User: The target is the RNase III domain of ribonuclease 3 from Symbiobacterium thermophilum.

Target sequence: RAWCAEALGYEFRDESLLLEALTHTTYANEHPRARANERLEFLGDSVLGMVIAAHLYERYPDLPEGELTKIRAAVVCEPSLAERARVLGIGRHMRFGRGEAVSGRDRDSTLSDAFEAVVGALYLDGG

Starting binder: SEQAEKAAEALARLIKELGKSAAAQIVTEAPELKQQFDKLGMDPERSDKIVKKIKEEAKEFADDIKDDAEKVLKALLKAKAQ

Computed backbone of the complex, before any changes:
Amino acid sequence: RAWCAEALGYEFRDESLLLEALTHTTYANEHPRARANERLEFLGDSVLGMVIAAHLYERYPDLPEGELTKIRAAVVCEPSLAERARVLGIGRHMRFGRGEAVSGRDRDSTLSDAFEAVVGALYLDGG
Amino acid sequence: SEQAEKAAEALARLIKELGKSAAAQIVTEAPELKQQFDKLGMDPERSDKIVKKIKEEAKEFADDIKDDAEKVLKALLKAKAQ
Repeated sequence: RAWCAEALGYEFRDESLLLEALTHTTYANEHPRARANERLEFLGDSVLGMVIAAHLYERYPDLPEGELTKIRAAVVCEPSLAERARVLGIGRHMRFGRGEAVSGRDRDSTLSDAFEAVVGALYLDGG
Repeated sequence: SEQAEKAAEALARLIKELGKSAAAQIVTEAPELKQQFDKLGMDPERSDKIVKKIKEEAKEFADDIKDDAEKVLKALLKAKAQ
């Protein structure tokens, strides 16, 4: 929790949003009251996509839709998201089920999902 | 509100770092990106111009994404808070 002020430069009003964003589905399966980050990931993906699409639309008016889609995909790709998650130390602060805790903290798909979930949590807590 | 502004700024910083990562990938993988543009039938001159701009202005690309992201997110979060 103190980590989010340092790494994100942001203090959550509703810390449960951050906790949910950092909750892997394996942990939620073992803890009935915990919610996995999947819905926040869904929201975060849309937030990133919309902001980047708006930028590309305005700055590259001559590009056809297919090319805008490819540039957006390059910006919001799993390797990039996972790398950002690693720099922020997201994996160390995630909650995992027992079997996943050893390997999941550094898996690209897991880190990518968590990064997007944190984006979703920031968006919700900001408004 | 102050919270909406802080959230937008934090999101924009995260998006700036994604832009830097994407620009670095484009710089190292520019031939593959151009090949994809060519496969889609994009005008070779136009695709070369876009790739060249991204290569030459990778830092500016990230800053532009951050600035646009911050603007959009401040507007959205401000409207949402009302």

Expert: Every structure and outcome here is a computed prediction, and none rests on a binding measurement.

User: What does Lys6→Leu + Lys80→Met do to the binder?

Expert: It is predicted to weaken binding. Leu6 rests on the target's Tyr10 as lysine did. Lys80 lay against the target's Tyr123 and Gly127 and hydrogen-bonded to the Leu124 backbone, whereas methionine cannot donate that bond and only grazes Tyr123. That loss may contribute. The starting design remains the reference.

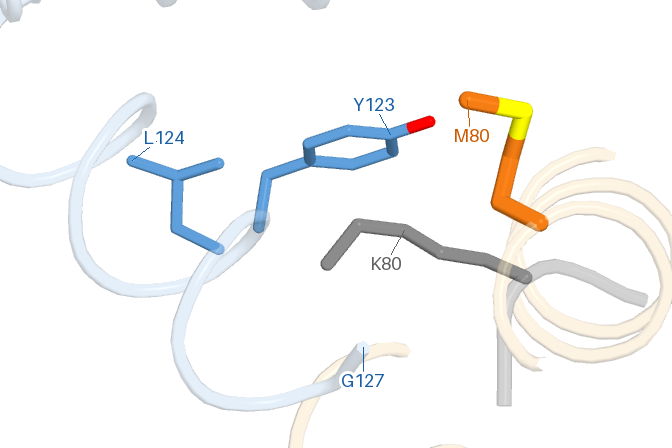
Lys80→Met near the target's Tyr123, Leu124 and Gly127, with the old side chain gray, the new one orange and target residues blue. Here and below, any dashes link polar atoms that lie close in one sampled model; the description keeps to bonds found in a majority of the models.

User: And Ser21→Asp + Lys80→Met?

Expert: Predicted binding is reduced. Asp21 gains a salt bridge to the target's Arg84, but Met80 again gives up the backbone bond, and the binder's Gln25 loses its hydrogen bond to the target's Ser80. The new charge pair apparently does not compensate.

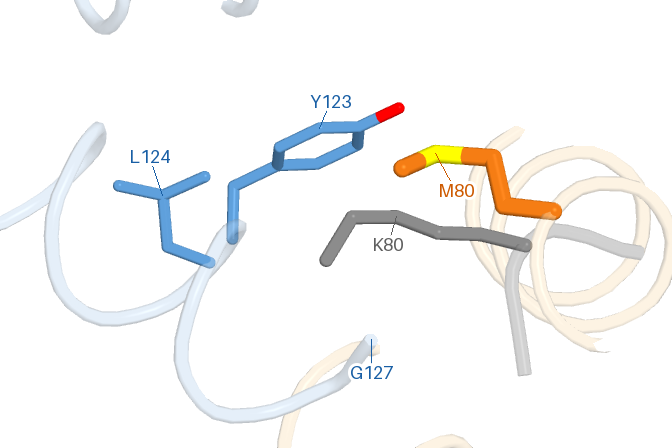
Lys80→Met beside the target's Tyr123, Leu124 and Gly127.

User: What about Glu17→Gly + Leu18→Phe + Gln25→His + Gln35→Arg?

Expert: The modelled interaction gets stronger, and this variant becomes the reference. Phe18 keeps leucine's contacts with the target's Ser80, Leu81 and Phe115 and reaches Val75 and Val76, plausibly filling this mostly nonpolar patch better. His25 trades the bond to Ser80 for packing against the target's Cys77 and Pro79. Gly17 gives up a salt bridge to the target's Arg84, and position 35 makes no lasting contact either way. No single change can be credited.

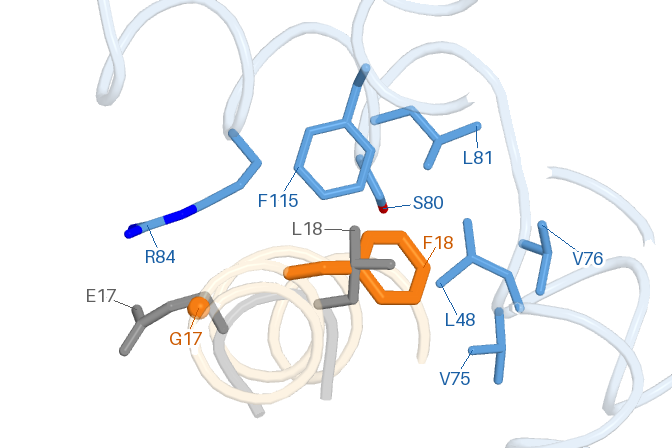
Leu18→Phe and Glu17→Gly among the target's Val75, Val76, Leu81, Arg84 and Phe115.

User: Next is Glu57→Asp + Leu77→Phe.

Expert: This pair is expected to help, and both changes are carried forward. Asp57 preserves glutamate's salt bridge to the target's Arg59 and hydrogen bond to Tyr60. Phe77 covers the target's Tyr123 and Gly126, as leucine did, and extends to Gly127. A flat ring may suit the exposed backbone of these glycines.

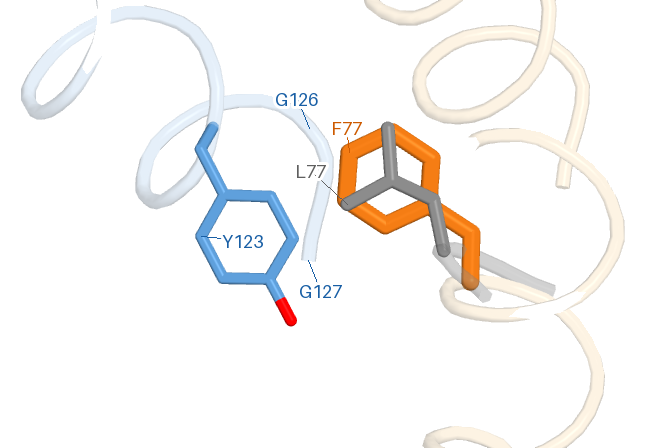
Leu77→Phe with the target's Tyr123, Gly126 and Gly127.

User: How does Asp68→Thr + Lys80→Met fare?

Expert: Predicted binding is improved, making this the new reference. Asp68 hydrogen-bonded to the target's His55 but sat near the negative Glu58. Neutral threonine removes that likely repulsion and nestles against the target's Val51, Ala54 and His55. Lys80 had already lost its backbone bond and only skimmed the target, so methionine probably costs little now.

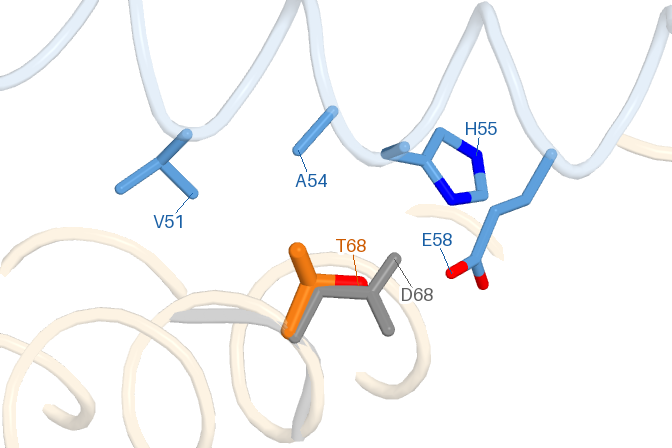
Asp68→Thr beside the target's Val51, Ala54, His55 and Glu58.

User: What happens with Gln36→Glu + Phe77→Lys?

Expert: The modelled interaction gets weaker. Glu36 adds a salt bridge to the target's Lys70, but Lys77 hardly reaches the Tyr123, Gly126 and Gly127 surface that phenylalanine covered. The lost packing seems to matter more.

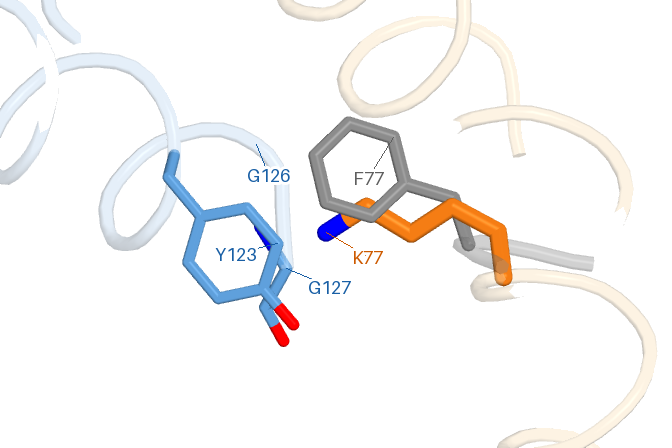
Phe77→Lys near the target's Tyr123, Gly126 and Gly127.

User: Consider Leu11→Val + Ile15→Leu + Gln36→Arg + Ile50→Lys.

Expert: These are predicted to weaken binding sharply. The shorter Val11 keeps the target's Leu122 but loses Val119 and Tyr123, while Leu15 retains isoleucine's contacts with Leu48 and Val51. Arg36 pairs with the target's Glu67 but approaches the positive Lys70, and Lys50 swaps packing on the target's Leu63 for a salt bridge to Asp62. Exposed charge pairs may be a poor replacement for nonpolar contact.

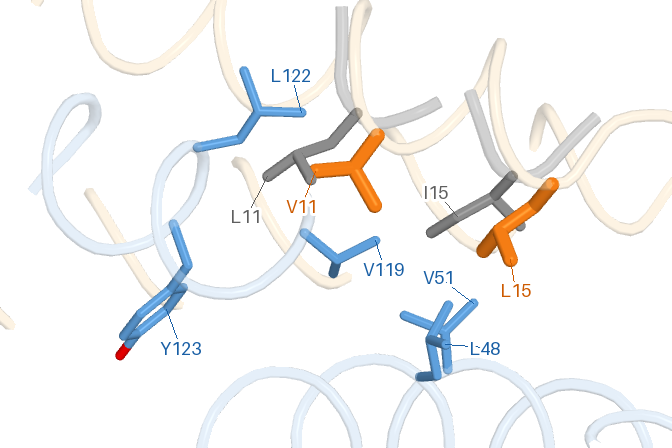
Leu11→Val and Ile15→Leu facing the target's Leu48, Val51, Val119, Leu122 and Tyr123.

User: And Gly19→Ala + Leu76→Met?

Expert: They are expected to hurt. Position 19 has no stable target contact before or after, and Met76 keeps the target's Tyr123 while adding Met50. The binder's Thr68 slips off the target's Val51, but the contacts give no clear explanation.

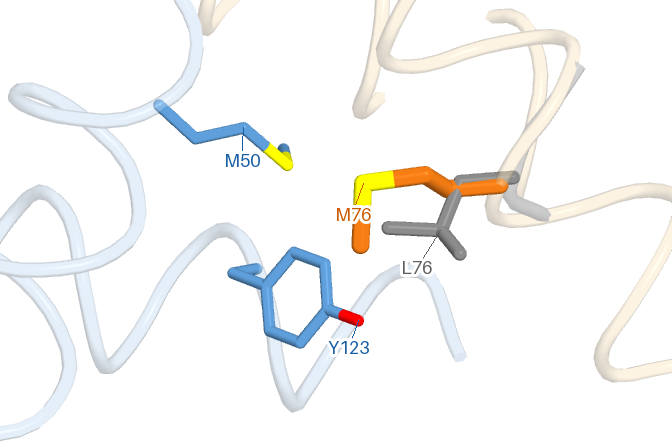
Leu76→Met with the target's Met50 and Tyr123.

User: What about His25→Asp + Leu40→Lys?

Expert: Predicted binding is reduced. Asp25 hydrogen-bonds to the target's Ser80 but abandons Cys77 and Pro79. Leu40 lay across the target's Gly66, Glu67 and Lys70, whereas lysine loses that packing and puts a positive charge near Lys70. Either change could be responsible.

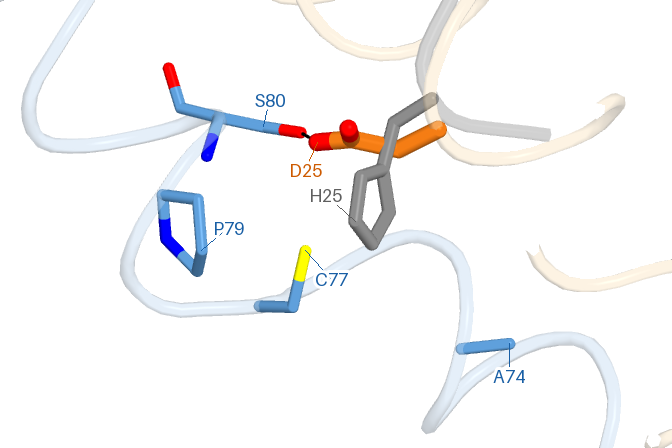
His25→Asp near the target's Ala74, Cys77, Pro79 and Ser80.

User: Now Lys6→Leu + Ala7→Ser + Leu33→Ile + Lys53→Arg.

Expert: Predicted binding is essentially unchanged, so the reference stays. Leu6 and Ser7 remain on the target's Tyr10, and serine adds a hydrogen bond to the Leu122 backbone. Arg53 gains a salt bridge to the target's Asp62 but, like lysine, sits near the positive Arg59. Ile33 keeps the target's Ala74 and loses Lys70 and Ile71. Gains and losses may cancel.

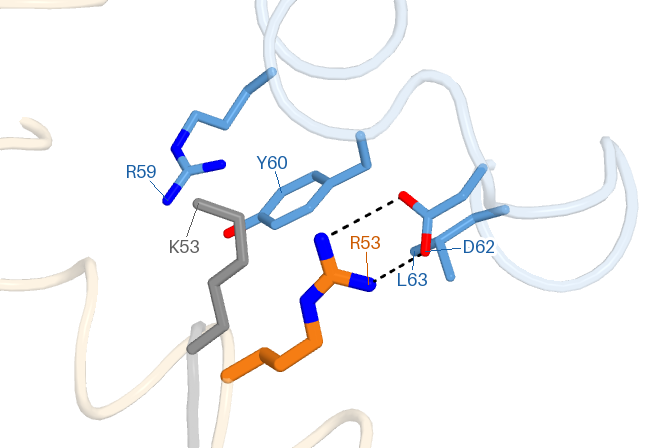
Lys53→Arg beside the target's Arg59, Tyr60, Asp62 and Leu63.

User: What does Asp57→Val + Ala69→Tyr do?

Expert: It is expected to hurt badly, and no reliable bound arrangement emerges. Valine cannot make aspartate's bonds to the target's Arg59 and Tyr60, and tyrosine may be too large where Ala69 met the target's Val51. Both ideas are inferences from the reference structure.

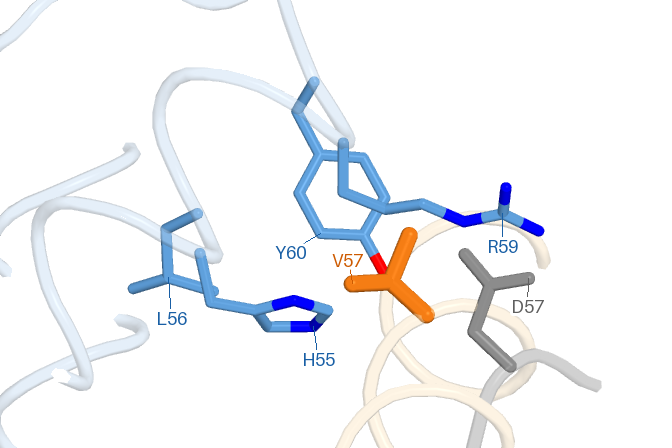
Asp57→Val laid onto the reference's pose, near the target's His55, Leu56, Arg59 and Tyr60.

User: And Phe37→Met + Asp57→Asn?

Expert: The modelled interaction gets much weaker. Phe37 pressed against the target's Glu67 and Ile71, while methionine only brushes Ile71. Asn57 is about the size of aspartate but uncharged, and it loses both the salt bridge to the target's Arg59 and the bond to Tyr60. This suggests the acid matters, though the lost ring may too.

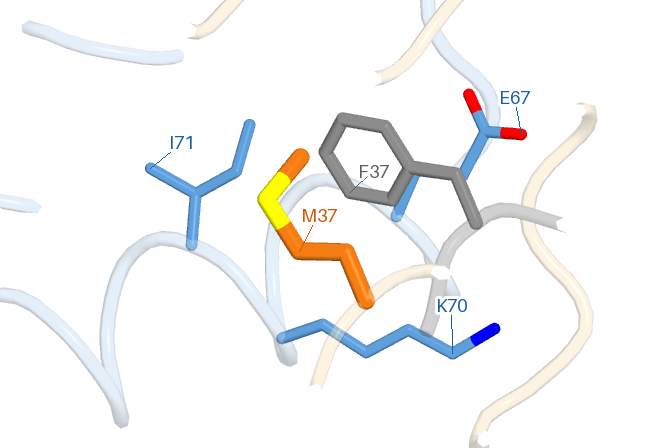
Phe37→Met with the target's Glu67, Lys70 and Ile71.

User: How about Ser21→Asp + Ile50→Leu?

Expert: Predicted binding stays about level, and neither change is kept. Asp21 forms a salt bridge and a backbone hydrogen bond with the target's Arg84, but leaves Ser80 and sits near the negative Glu83, which may offset the gain. Leu50 holds on to the target's Leu63 and adds Tyr60.

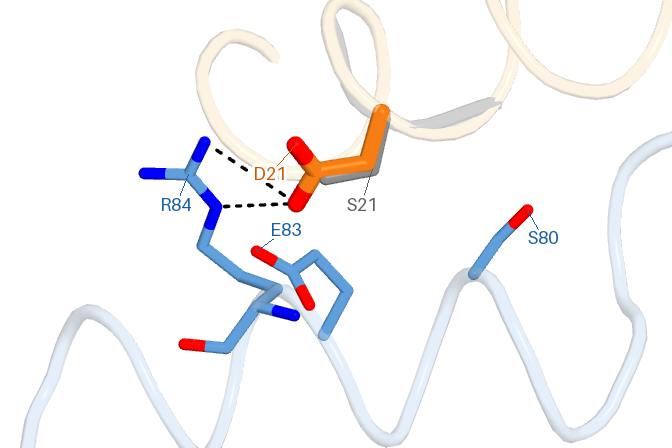
Ser21→Asp beside the target's Ser80, Glu83 and Arg84.

User: Next is Lys6→Arg + Phe18→Leu.

Expert: This variant is predicted to weaken binding. Arg6 lies on the target's Tyr10 just as lysine did. Leu18 still touches the target's Leu48, Ser80 and Leu81 but falls short of Val75 and Phe115, so the smaller side chain is the likelier cause.

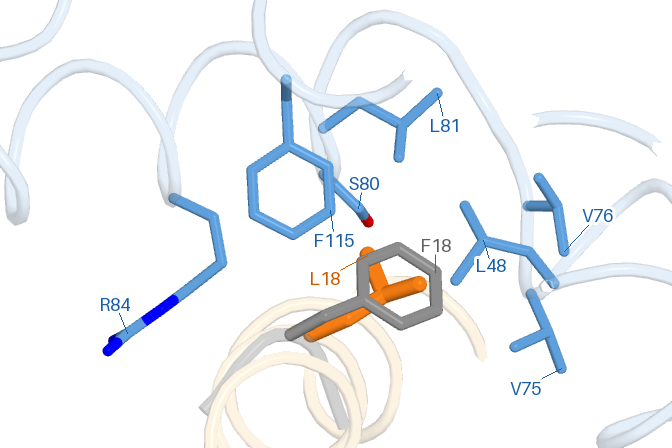
Phe18→Leu among the target's Leu48, Val75, Ser80, Leu81 and Phe115.

User: What about Gly17→Glu + Ser21→Thr + Asp57→Glu + Phe77→Leu?

Expert: Predicted binding is greatly reduced. Glu17 restores the salt bridge to the target's Arg84, while Thr21 and Glu57 keep their predecessors' contacts. Leu77 retains the target's Tyr123 but loses Gly126 and Gly127, and the binder's Leu14 shifts off the target's Phe115 and Val119. Those losses may contribute, but do not clearly account for so large a drop.

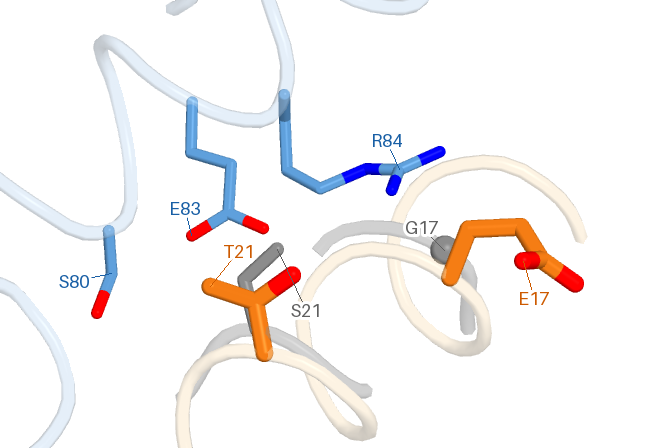
Ser21→Thr and Gly17→Glu near the target's Ser80, Glu83 and Arg84.

User: And Lys6→Asp + Ala22→Met?

Expert: The pair is expected to hurt considerably. Asp6 still meets the target's Tyr10, and Met22 lies against the target's Val75, which alanine only grazed. The binder's Leu14 and Thr68 lose the target's Val119 and Val51, respectively. Methionine might crowd the interface, but the contacts leave the cause unclear.

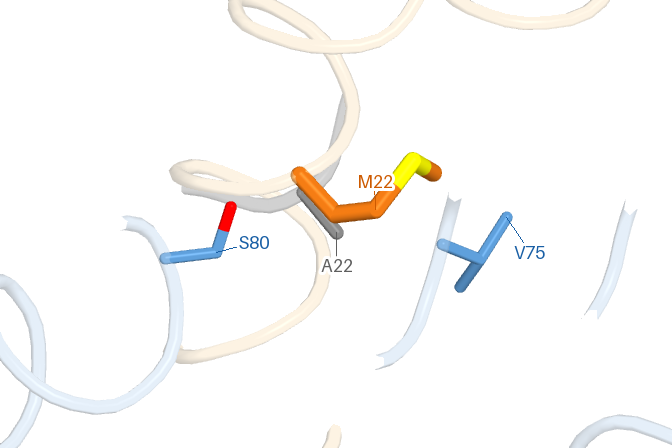
Ala22→Met beside the target's Val75 and Ser80.

User: Consider Ala4→Ile + Arg46→Asn + Lys53→Glu + Ile65→Glu.

Expert: The modelled interaction gets far weaker, with no dependable placement of the binder. In the reference, Ala4 skims the target's Gly126, Arg46 bonds to the Asp62 backbone, Lys53 rests on Tyr60, and Ile65 sits against Ile52 and His55. Burying a charge at position 65 could be costly, but the changes cannot be separated.

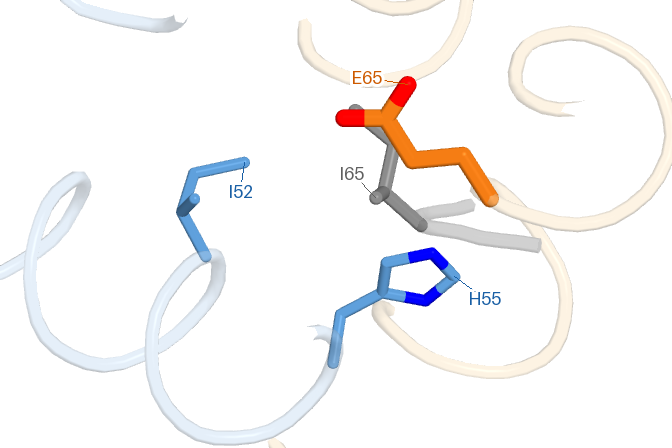
Ile65→Glu with the target's Ile52 and His55.

User: What does Gln3→Asn + Phe18→His do?

Expert: Predicted binding is reduced by a wide margin. The shorter Asn3 keeps the hydrogen bond to the target's Tyr10, loses the one to the Glu11 backbone, and bonds to Asp125 through its backbone instead. His18 keeps most of phenylalanine's neighbors and bonds to the backbone of the target's Val75, but a polar ring probably suits this greasy patch poorly.

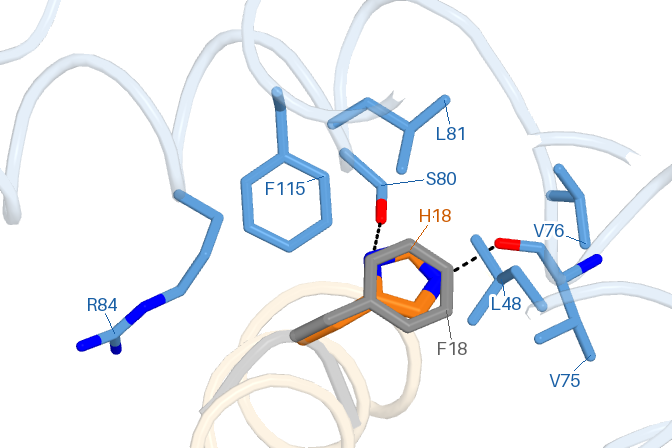
Phe18→His among the target's Leu48, Val75, Ser80, Leu81 and Phe115.

User: Which design is best overall?

Expert: It is the reference carrying Glu17→Gly + Leu18→Phe + Gln25→His + Gln35→Arg + Glu57→Asp + Asp68→Thr + Leu77→Phe + Lys80→Met. Its predicted binding is far stronger than the starting design's, and its interface is modelled with confidence.

Final binder: SEQAEKAAEALARLIKGFGKSAAAHIVTEAPELKRQFDKLGMDPERSDKIVKKIKEDAKEFADDIKDTAEKVLKALFKAMAQ

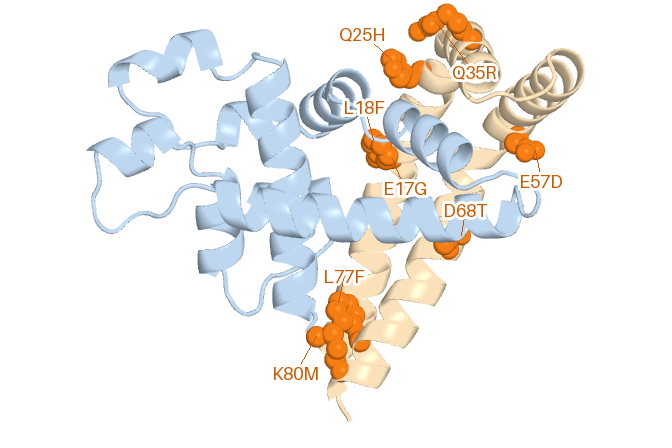
The final complex, with the target pale blue, the binder pale orange and side chains that differ from the start as orange spheres.

User: What does this target want from a binder?

Expert: The predictions favor broad nonpolar packing from both binder helices. On the first, they favor phenylalanine at 18, against the target's Leu48, Val75, Leu81 and Phe115, and leucine at 11, spanning Val119, Leu122 and Tyr123. The binder's Leu14 and Ile15 extend that surface, His25 covers the target's Cys77 and Pro79, and the binder's Leu33, Phe37 and Leu40 line the target's helix from Gly66 to Ala74.

On the second helix, they favor phenylalanine at 77 over the target's Tyr123, Gly126 and Gly127, a small neutral residue at 68 near the target's Glu58, and nonpolar side chains at 50, 65 and 69, with the last kept small. The polar anchors to preserve are an acid at 57, aspartate in the best design, for the target's Arg59 and Tyr60, and glutamine at 3 for its Tyr10, Glu11 and Asp125.

Because changes always came in groups, these preferences are inferences. The predictions argue against smaller or polar side chains at the binder's 11, 18, 37 and 77, against charges at 40 and 65, and against giving up close packing to gain a salt bridge.